# Designing a nanobody against a Mucilaginibacter single-stranded DNA-binding protein

Target sequence: MLNRNTVNKVILMGYISNAPRWHKVESQLFLCFTLVTTERIKTVGEQQVHEEQHKVSVPANLADADVLVKGTTLYLQGRLQTKMVLDENKVRHYRSEIVALGIEPIEIKTPVLAQTAIH

Starting nanobody: EVQLLESGGGLVQPGGSLRLSCAASGRISRFALMAWFRQAPGKERELVSEIFAQGSTNYADSVKGRFTISRDNSKNTLYLQMNSLKPEDTAVYYCNAIRAPRGREYKYWGQGTLVTVSS

In silico complex, binder last:
């Protein structure tokens, strides 16, 4: 008998680039947003920033809409899901998205200046 | 504990209008989804309209173009403007809200307000 155990795991760390939106699919709520990851690529003696945009859906039981906002940096563990979408001409399009299985917001440390009453 | 209280129901002739209100005891800006459902005698409760936190809306086909859902976050109130009412719109109308704080999902229901459309 063939083994049917496979792996579908995605790990990303990046920031939310747009205002998250709620969507409902078959009575389940998801908080949806684009996650941007960046990397520096050296090409012929030159460094360039490369960005990838990832469509992310977070089930409501993992979402915290007060924390998951545009600009939030987060660590995400999820799975890839391919959706088929028909356009107005009945042409099939396949789009990948990431369904979150775990999310951890990352605080960006702000320099802390000493506060004194002398001023 | 959020409480929802509907008002504005009553008896109206076919072709008339009513505006339903749902007053919330808490901040409605924190809800992922607010909605109006209705239940006619002998029928199952059905979705009439919903509004997501980002302001996008959905309507049942039977009410499109006649009903408008809206909210006023400063008054913590959800509205349903019902125009061109028909006898088949006769039902108890319920306010529904879903809040998803900190990865938990909470659902709230009002007690309902009766709308009767009859000559």
């Amino acid at each position: 008998m063939l083994n049917r155990n496979t792996v579908n795991k995605v790990i990303l760390m990046g920031y939310i680039s747009n205002a998250p939106r709620w969507h409902k699919v078959e009575s389940q709520l998801f908080l949806c947003f684009t996650l941007v990851t960046t990397e520096r690529i050296k090409t012929v003696g030159e460094q360039q920033v490369h960005e990838e945009q990832h469509k992310v859906s977070v089930p409501a039981n993992l979402a915290d809409a007060d924390v998951l906002v545009k600009g939030t940096t987060l660590y995400l563990q999820g799975r890839l899901q391919t959706k088929m979408v028909l356009d107005e001409n009945k042409v099939r399009h396949y789009r990948s998205e990431i369904v979150a299985l775990g999310i951890e917001p990352i605080e960006i440390k702000t320099p802390v200046l000493a506060q004194t009453a002398i001023h | 504990e959020v409480q929802l209280l509907e008002s504005g129901g009553g008896l109206v002739q076919p072709g008339g209008s009513l505006r339903l209100s749902c007053a919330a005891s808490g901040r409605i800006s924190r809800f992922a989804l607010m909605a109006w459902f209705r239940q006619a005698p002998g029928k199952e409760r059905e979705l009439v309209s919903e509004i997501f936190a980002q302001g996008s809306t959905n309507y049942a086909d039977s009410v499109k173009g006649r009903f408008t859902i809206s909210r006023d976050n400063s008054k913590n109130t959800l509205y349903l403007q019902m125009n061109s009412l028909k006898p088949e719109d006769t039902a108890v109308y319920y306010c529904n809200a879903i809040r998803a704080p900190r990865g938990r999902e909470y659902k709230y229901w009002g007690q309902g307000t009766l709308v009767t459309v009859s000559s």

The target is a single-stranded DNA-binding protein from Mucilaginibacter, or possibly one domain of it. Every structure and binding effect here is computed, and none is measured. Numbering runs sequentially along each chain rather than following an antibody scheme.

The site combines target strand residues R21, W22, H23, K24 and L29 with a loop running from A60 to D66. The binder meets it with three loops, CDR1 to CDR3. In CDR1, A32 rests against target W22 and L33 against L29. In CDR2, F52 covers target W22, H23, K24 and L29, flanked by E50 and Q54. CDR3 reaches both the strands and the target loop. All replacements are in the binder.

## Trial 1: E50D

E50D, in CDR2, is predicted to be very harmful. Aspartate keeps glutamate's salt bridge with target K24, but binder A100 loses its packing against target W22. Being one carbon shorter, aspartate may reach the lysine only at a cost to the fit elsewhere. The starting sequence remains the best design so far.

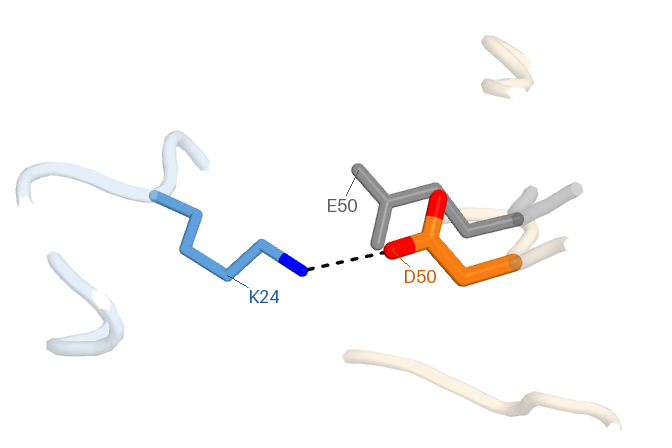
E50D beside target K24, with the old side chain gray, the new one orange and target residues blue. Each close-up shows one of several predicted models, with close polar atoms joined by dashes; the discussion ignores those that don't recur across predictions.

## Trial 2: R102S

The CDR3 replacement R102S is predicted to be harmless, with no real gain. Arginine only grazes target A63 and D64, while serine makes a hydrogen bond to D64. That bond may do little more than replace an interaction with water. Arginine stays.

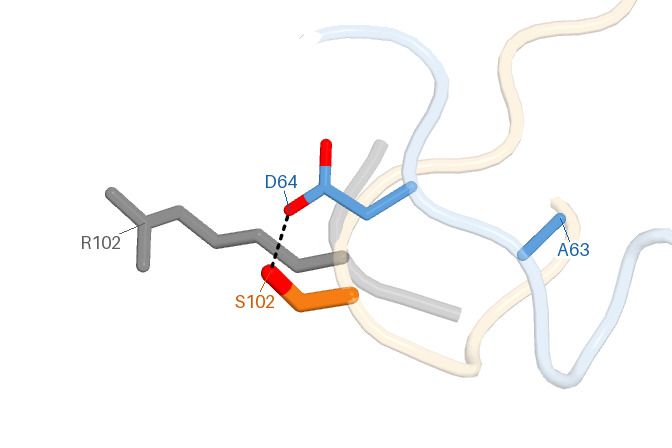
R102S with target A63 and D64.

## Trial 3: R102Y

At the same position, R102Y is predicted to be harmful. Tyrosine packs against target D64 and bonds to it through the binder backbone, where arginine made only glancing contact. These added contacts do not explain the decline, though a bulky ring may suit this acidic loop poorly. It is not kept.

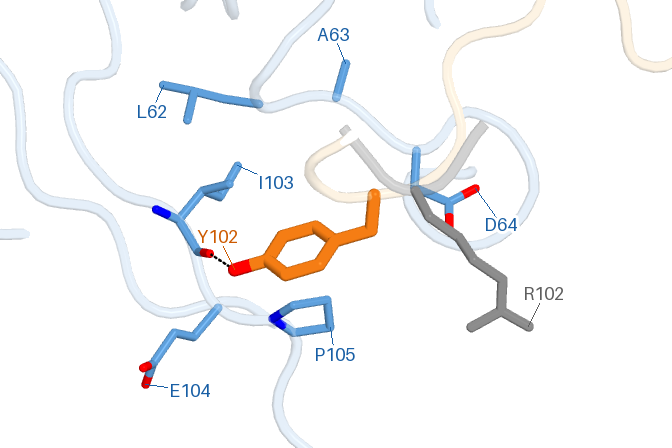
R102Y with target L62 to D64 and I103 to P105.

## Trial 4: S56N

S56N, in CDR2, is predicted to be neutral. Serine and asparagine both just brush target R21, so exchanging these small polar residues changes little. Serine is retained.

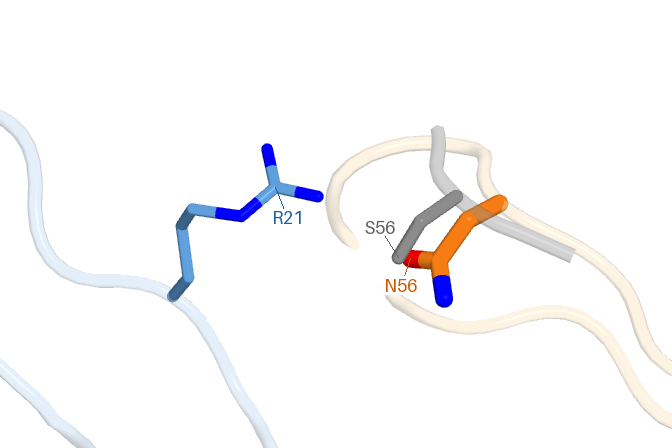
S56N near target R21.

## Trial 5: S56Y

A larger replacement there, S56Y, is predicted to be severely harmful. Serine sits lightly against target R21, but with tyrosine the complex cannot be placed reliably, leaving no new contacts to interpret. Since asparagine is tolerated, size is a plausible cause. Tyrosine is dropped.

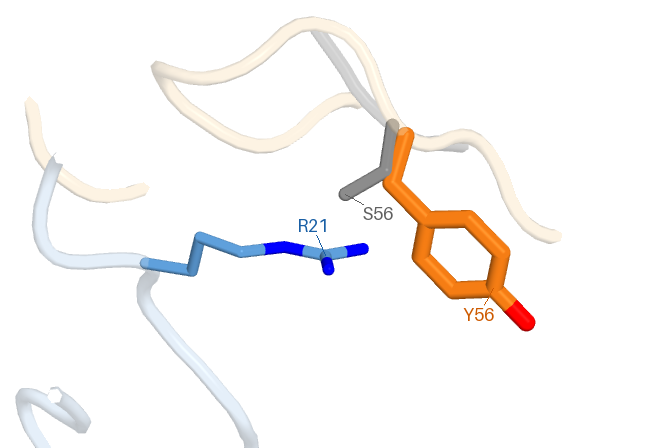
S56Y near target R21.

## Trial 6: Q54Y and R104K

Together, Q54Y in CDR2 and R104K in CDR3 are predicted to be very harmful. Q54 packs against target R21 and W22 and hydrogen-bonds to the W22 backbone, whereas R104 only skims target A60 and N61. The variant has no dependable binding arrangement. Losing the glutamine is the more obvious suspect, but neither replacement is tested alone, and neither is kept.

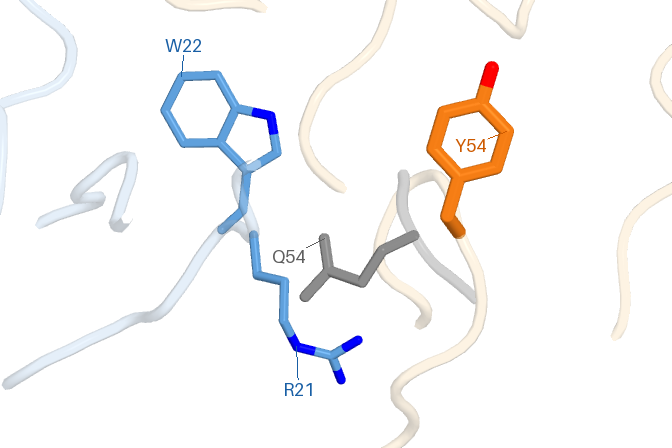
Q54Y with target R21 and W22, the variant laid onto the earlier design's pose.

## Trial 7: L33Y

L33Y, in CDR1, is predicted to be helpful. Leucine packs only against target L29; tyrosine keeps that contact, lies against K24 and hydrogen-bonds to it. A ring tipped with a hydroxyl can suit both a hydrophobic neighbor and a lysine, though this does not establish which contact, if any, brings the gain. This becomes the best design so far.

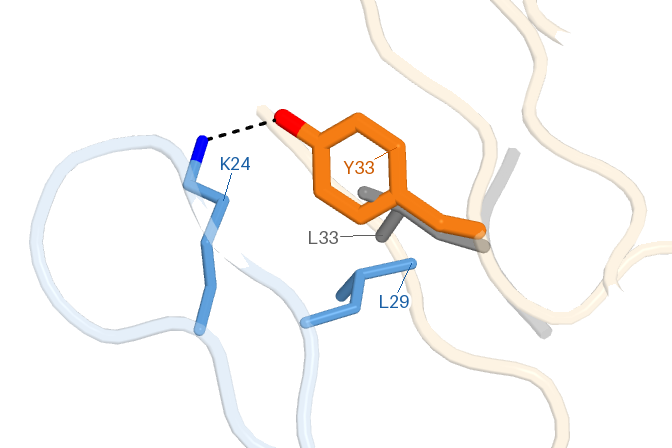
L33Y with target K24 and L29.

## Trial 8: P101V

The prediction for P101V, in CDR3, is that it is helpful. Proline has no persistent target contact, and valine merely brushes target A63, D64 and D66. Its neighbors change more: binder A100 gains packing against target A60 and a backbone-to-backbone hydrogen bond with A65, while the binder's R102 backbone bonds to target D64. Removing proline's constraint may let CDR3 settle against the target loop. V101 joins Y33 in the best design so far.

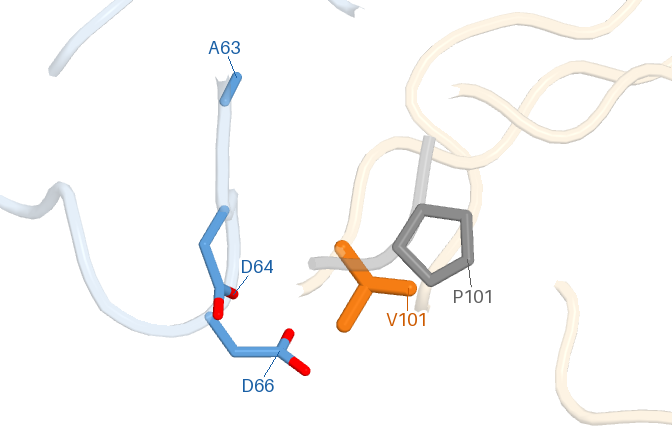
P101V with target A63, D64 and D66.

## Trial 9: A32W

A32W, in CDR1, is predicted to be strongly harmful. Alanine contacts target W22; tryptophan also reaches L29 and A60, hydrogen-bonding to the A60 backbone. However, the binder shifts. Its A53 now packs against target W22 and its Q54 against K24 and L29, while Y33 loses its hold on K24 and L29. The large ring probably displaces a better overall fit, and alanine stays.

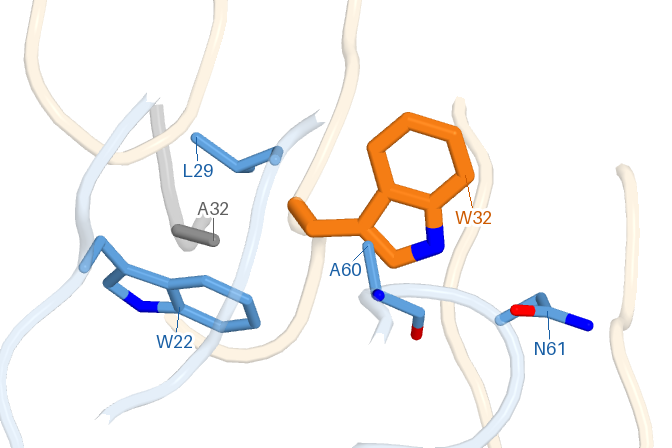
A32W with target W22, L29, A60 and N61.

## Trial 10: I98F and G103P

The CDR3 pair I98F and G103P is predicted to be harmful. Phenylalanine packs against target L29, as isoleucine does. Proline, lacking an amide hydrogen, loses glycine's backbone bond with target A63 and only grazes N61.

Binder A100 loses its packing against target W22 and its bond with A65. Binder R102 trades its bond to target D64 for packing against L62 and a bond to the backbone of target I103. CDR3 appears to rearrange, but either replacement could be responsible. Both are discarded.

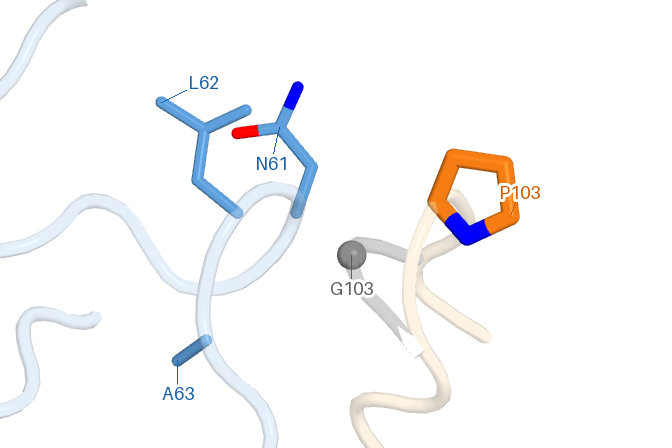
G103P with target N61, L62 and A63.

## Trial 11: G103L and R104Y

Combining G103L with R104Y in CDR3 is also predicted to be harmful. Leucine gives up the backbone bond with target A63 for a faint contact with N61, and tyrosine, like arginine, only skims A60 and N61. Binder A100 loses its bond with target A65, and binder E105 its packing against N61. The loop may need a backbone shape that glycine adopts easily, although neither trial changes G103 alone. The pair is not kept.

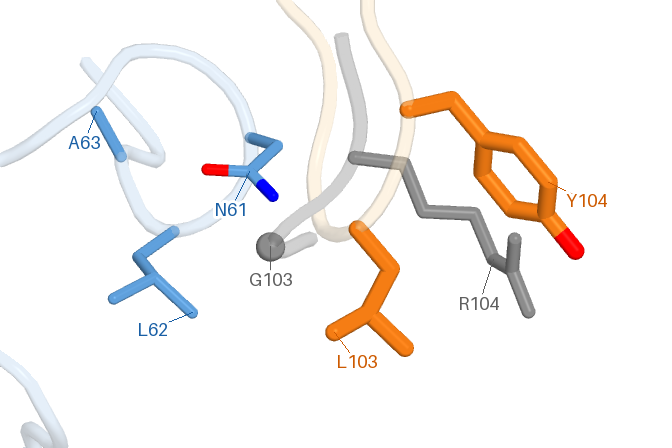
G103L and R104Y with target N61, L62 and A63.

## Trial 12: Y33I

Y33I is predicted to be harmless, though no improvement. Isoleucine only brushes target K24 and L29, giving up tyrosine's packing and hydrogen bond. A salt bridge between binder R30 and target D66 also disappears. The contacts do not explain why these losses cost so little. Tyrosine stays.

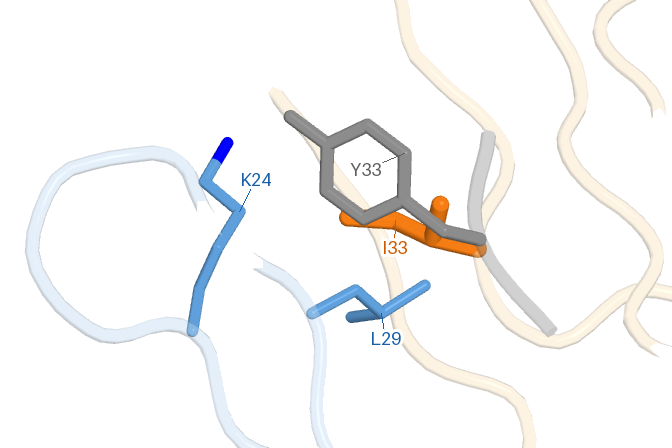
Y33I with target K24 and L29.

## Trial 13: A100L

In CDR3, A100L is predicted to be very harmful. Leucine still packs against target W22 and A60 but loses alanine's backbone bond with A65. The bonds from binder R102 to target D64 and from binder G103 to target A63 go too, as does binder E105's packing against target N61. The extra bulk probably pushes CDR3 away from the target loop, so A100 remains.

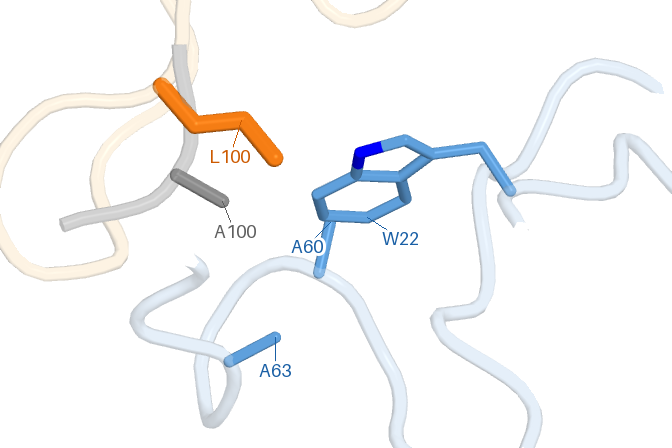
A100L with target W22, A60 and A63.

## Trial 14: Y33S

Y33S is predicted to be neutral. Serine abandons tyrosine's contacts with target K24 and scarcely reaches L29, while binder E50 gains packing against K24, perhaps compensating. With both isoleucine and serine tolerated, tyrosine's contacts look dispensable, at least once V101 is present, and its earlier advantage over leucine is not fully explained. Y33 is retained.

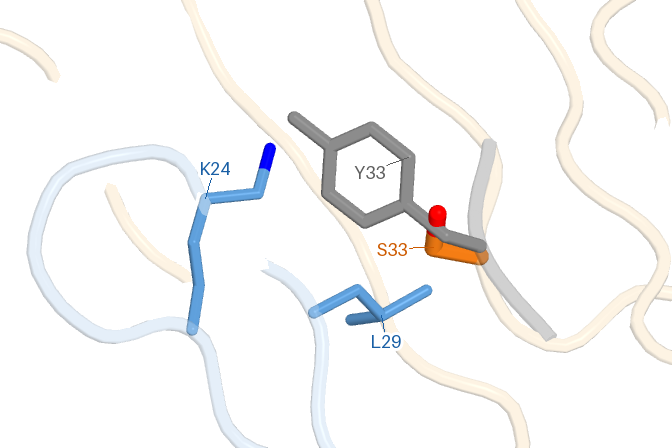
Y33S with target K24 and L29.

## Trial 15: A53R and R102G

A53R in CDR2 and R102G in CDR3 are together predicted to be helpful. Alanine hardly reaches target W22, but arginine packs against W22 and A65 and forms a salt bridge with D66. Its long chain and charged tip suit an aromatic ring beside an acidic loop. Glycine preserves position 102's backbone bond to target D64, which needs no side chain.

The backbone bonds from binder A100 to target A65 and from binder G103 to target A63 are lost, so they are apparently not essential. Neither replacement can be credited separately, and both enter the best design so far.

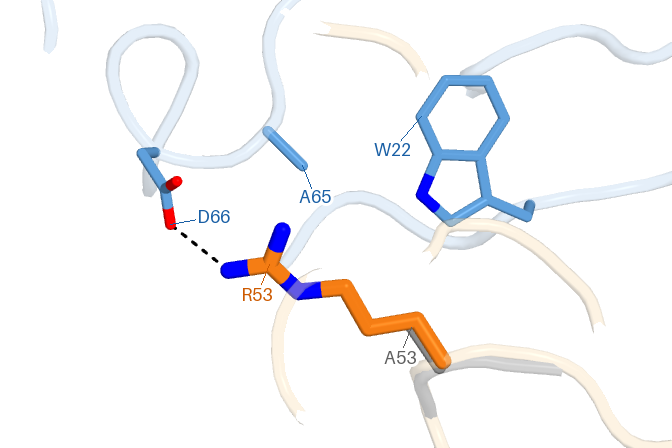
A53R with target W22, A65 and D66.

## Trial 16: I98Y

I98Y, in CDR3, is predicted to be harmful. Tyrosine packs against target L29 just as isoleucine does, while binder R53 loses its packing against target A65. Phenylalanine here was also part of an unfavorable variant, so an aromatic ring may fit less well than a branched aliphatic chain. Isoleucine stays.

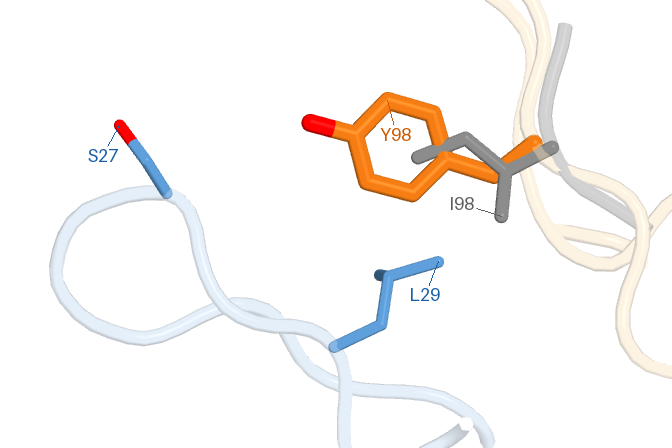
I98Y with target S27 and L29.

## Trial 17: A32G

Removing the methyl group with A32G is predicted to be harmful. Glycine makes only faint contact with target W22, and binder R53 stops packing against target A65. There are gains: binder R99 forms a salt bridge with target D66, and binder A100 packs against target A63 and regains its bond with A65. Evidently these do not compensate. Given that tryptophan also fares badly, alanine seems to fill a small space well, and it is kept.

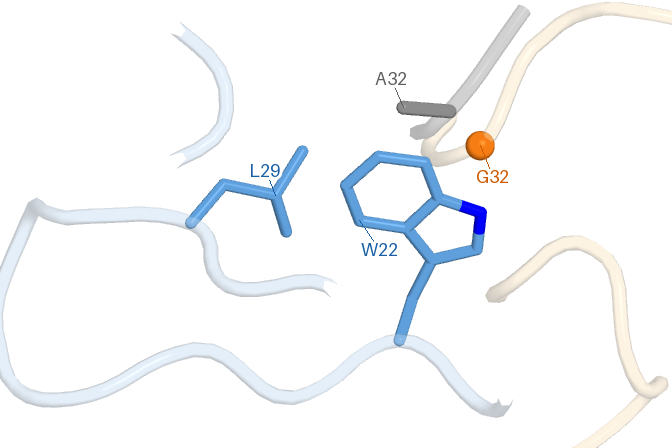
A32G with target W22 and L29.

## The resulting design

The overall best comes from trial 15 and carries L33Y, A53R, P101V and R102G. It is predicted to be a large improvement on the start, with a confidently modelled interface.

Final nanobody: EVQLLESGGGLVQPGGSLRLSCAASGRISRFAYMAWFRQAPGKERELVSEIFRQGSTNYADSVKGRFTISRDNSKNTLYLQMNSLKPEDTAVYYCNAIRAVGGREYKYWGQGTLVTVSS

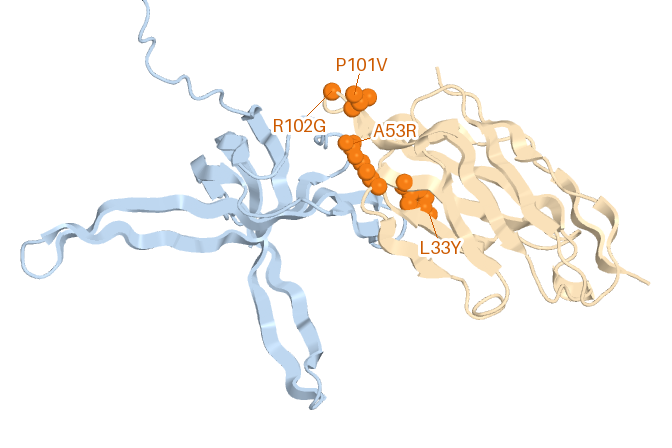
The whole final complex, with the target pale blue, the binder pale orange and side chains that differ from the start as orange spheres.

## What this target wants from a binder

The predictions favor close packing around target W22 and L29, with complementary charges on either side. Binder A32 and A100 suit the apparently tight spaces beside W22, and I98 supplies aliphatic packing against L29. F52, never varied, spreads its ring across the strands, while polar Q54 bonds to the W22 backbone. Target K24 is better served by glutamate than aspartate at binder position 50. Y33 contacts it too, though that position tolerates isoleucine and serine.

At the target loop, the favored design meets D66 with binder R30 and R53, and A60 and N61 with binder E105. It has valine rather than proline at 101 and glycines at 102 and 103, although the evidence for R53 and both glycines comes from paired replacements.

The predictions argue against bulk at binder positions 32, 56 and 100, glycine at 32, and tyrosine at 98 or 102. They also discourage the tested pairs that replace Q54 or G103. Throughout, a new contact is best judged alongside what it does to the rest of the interface.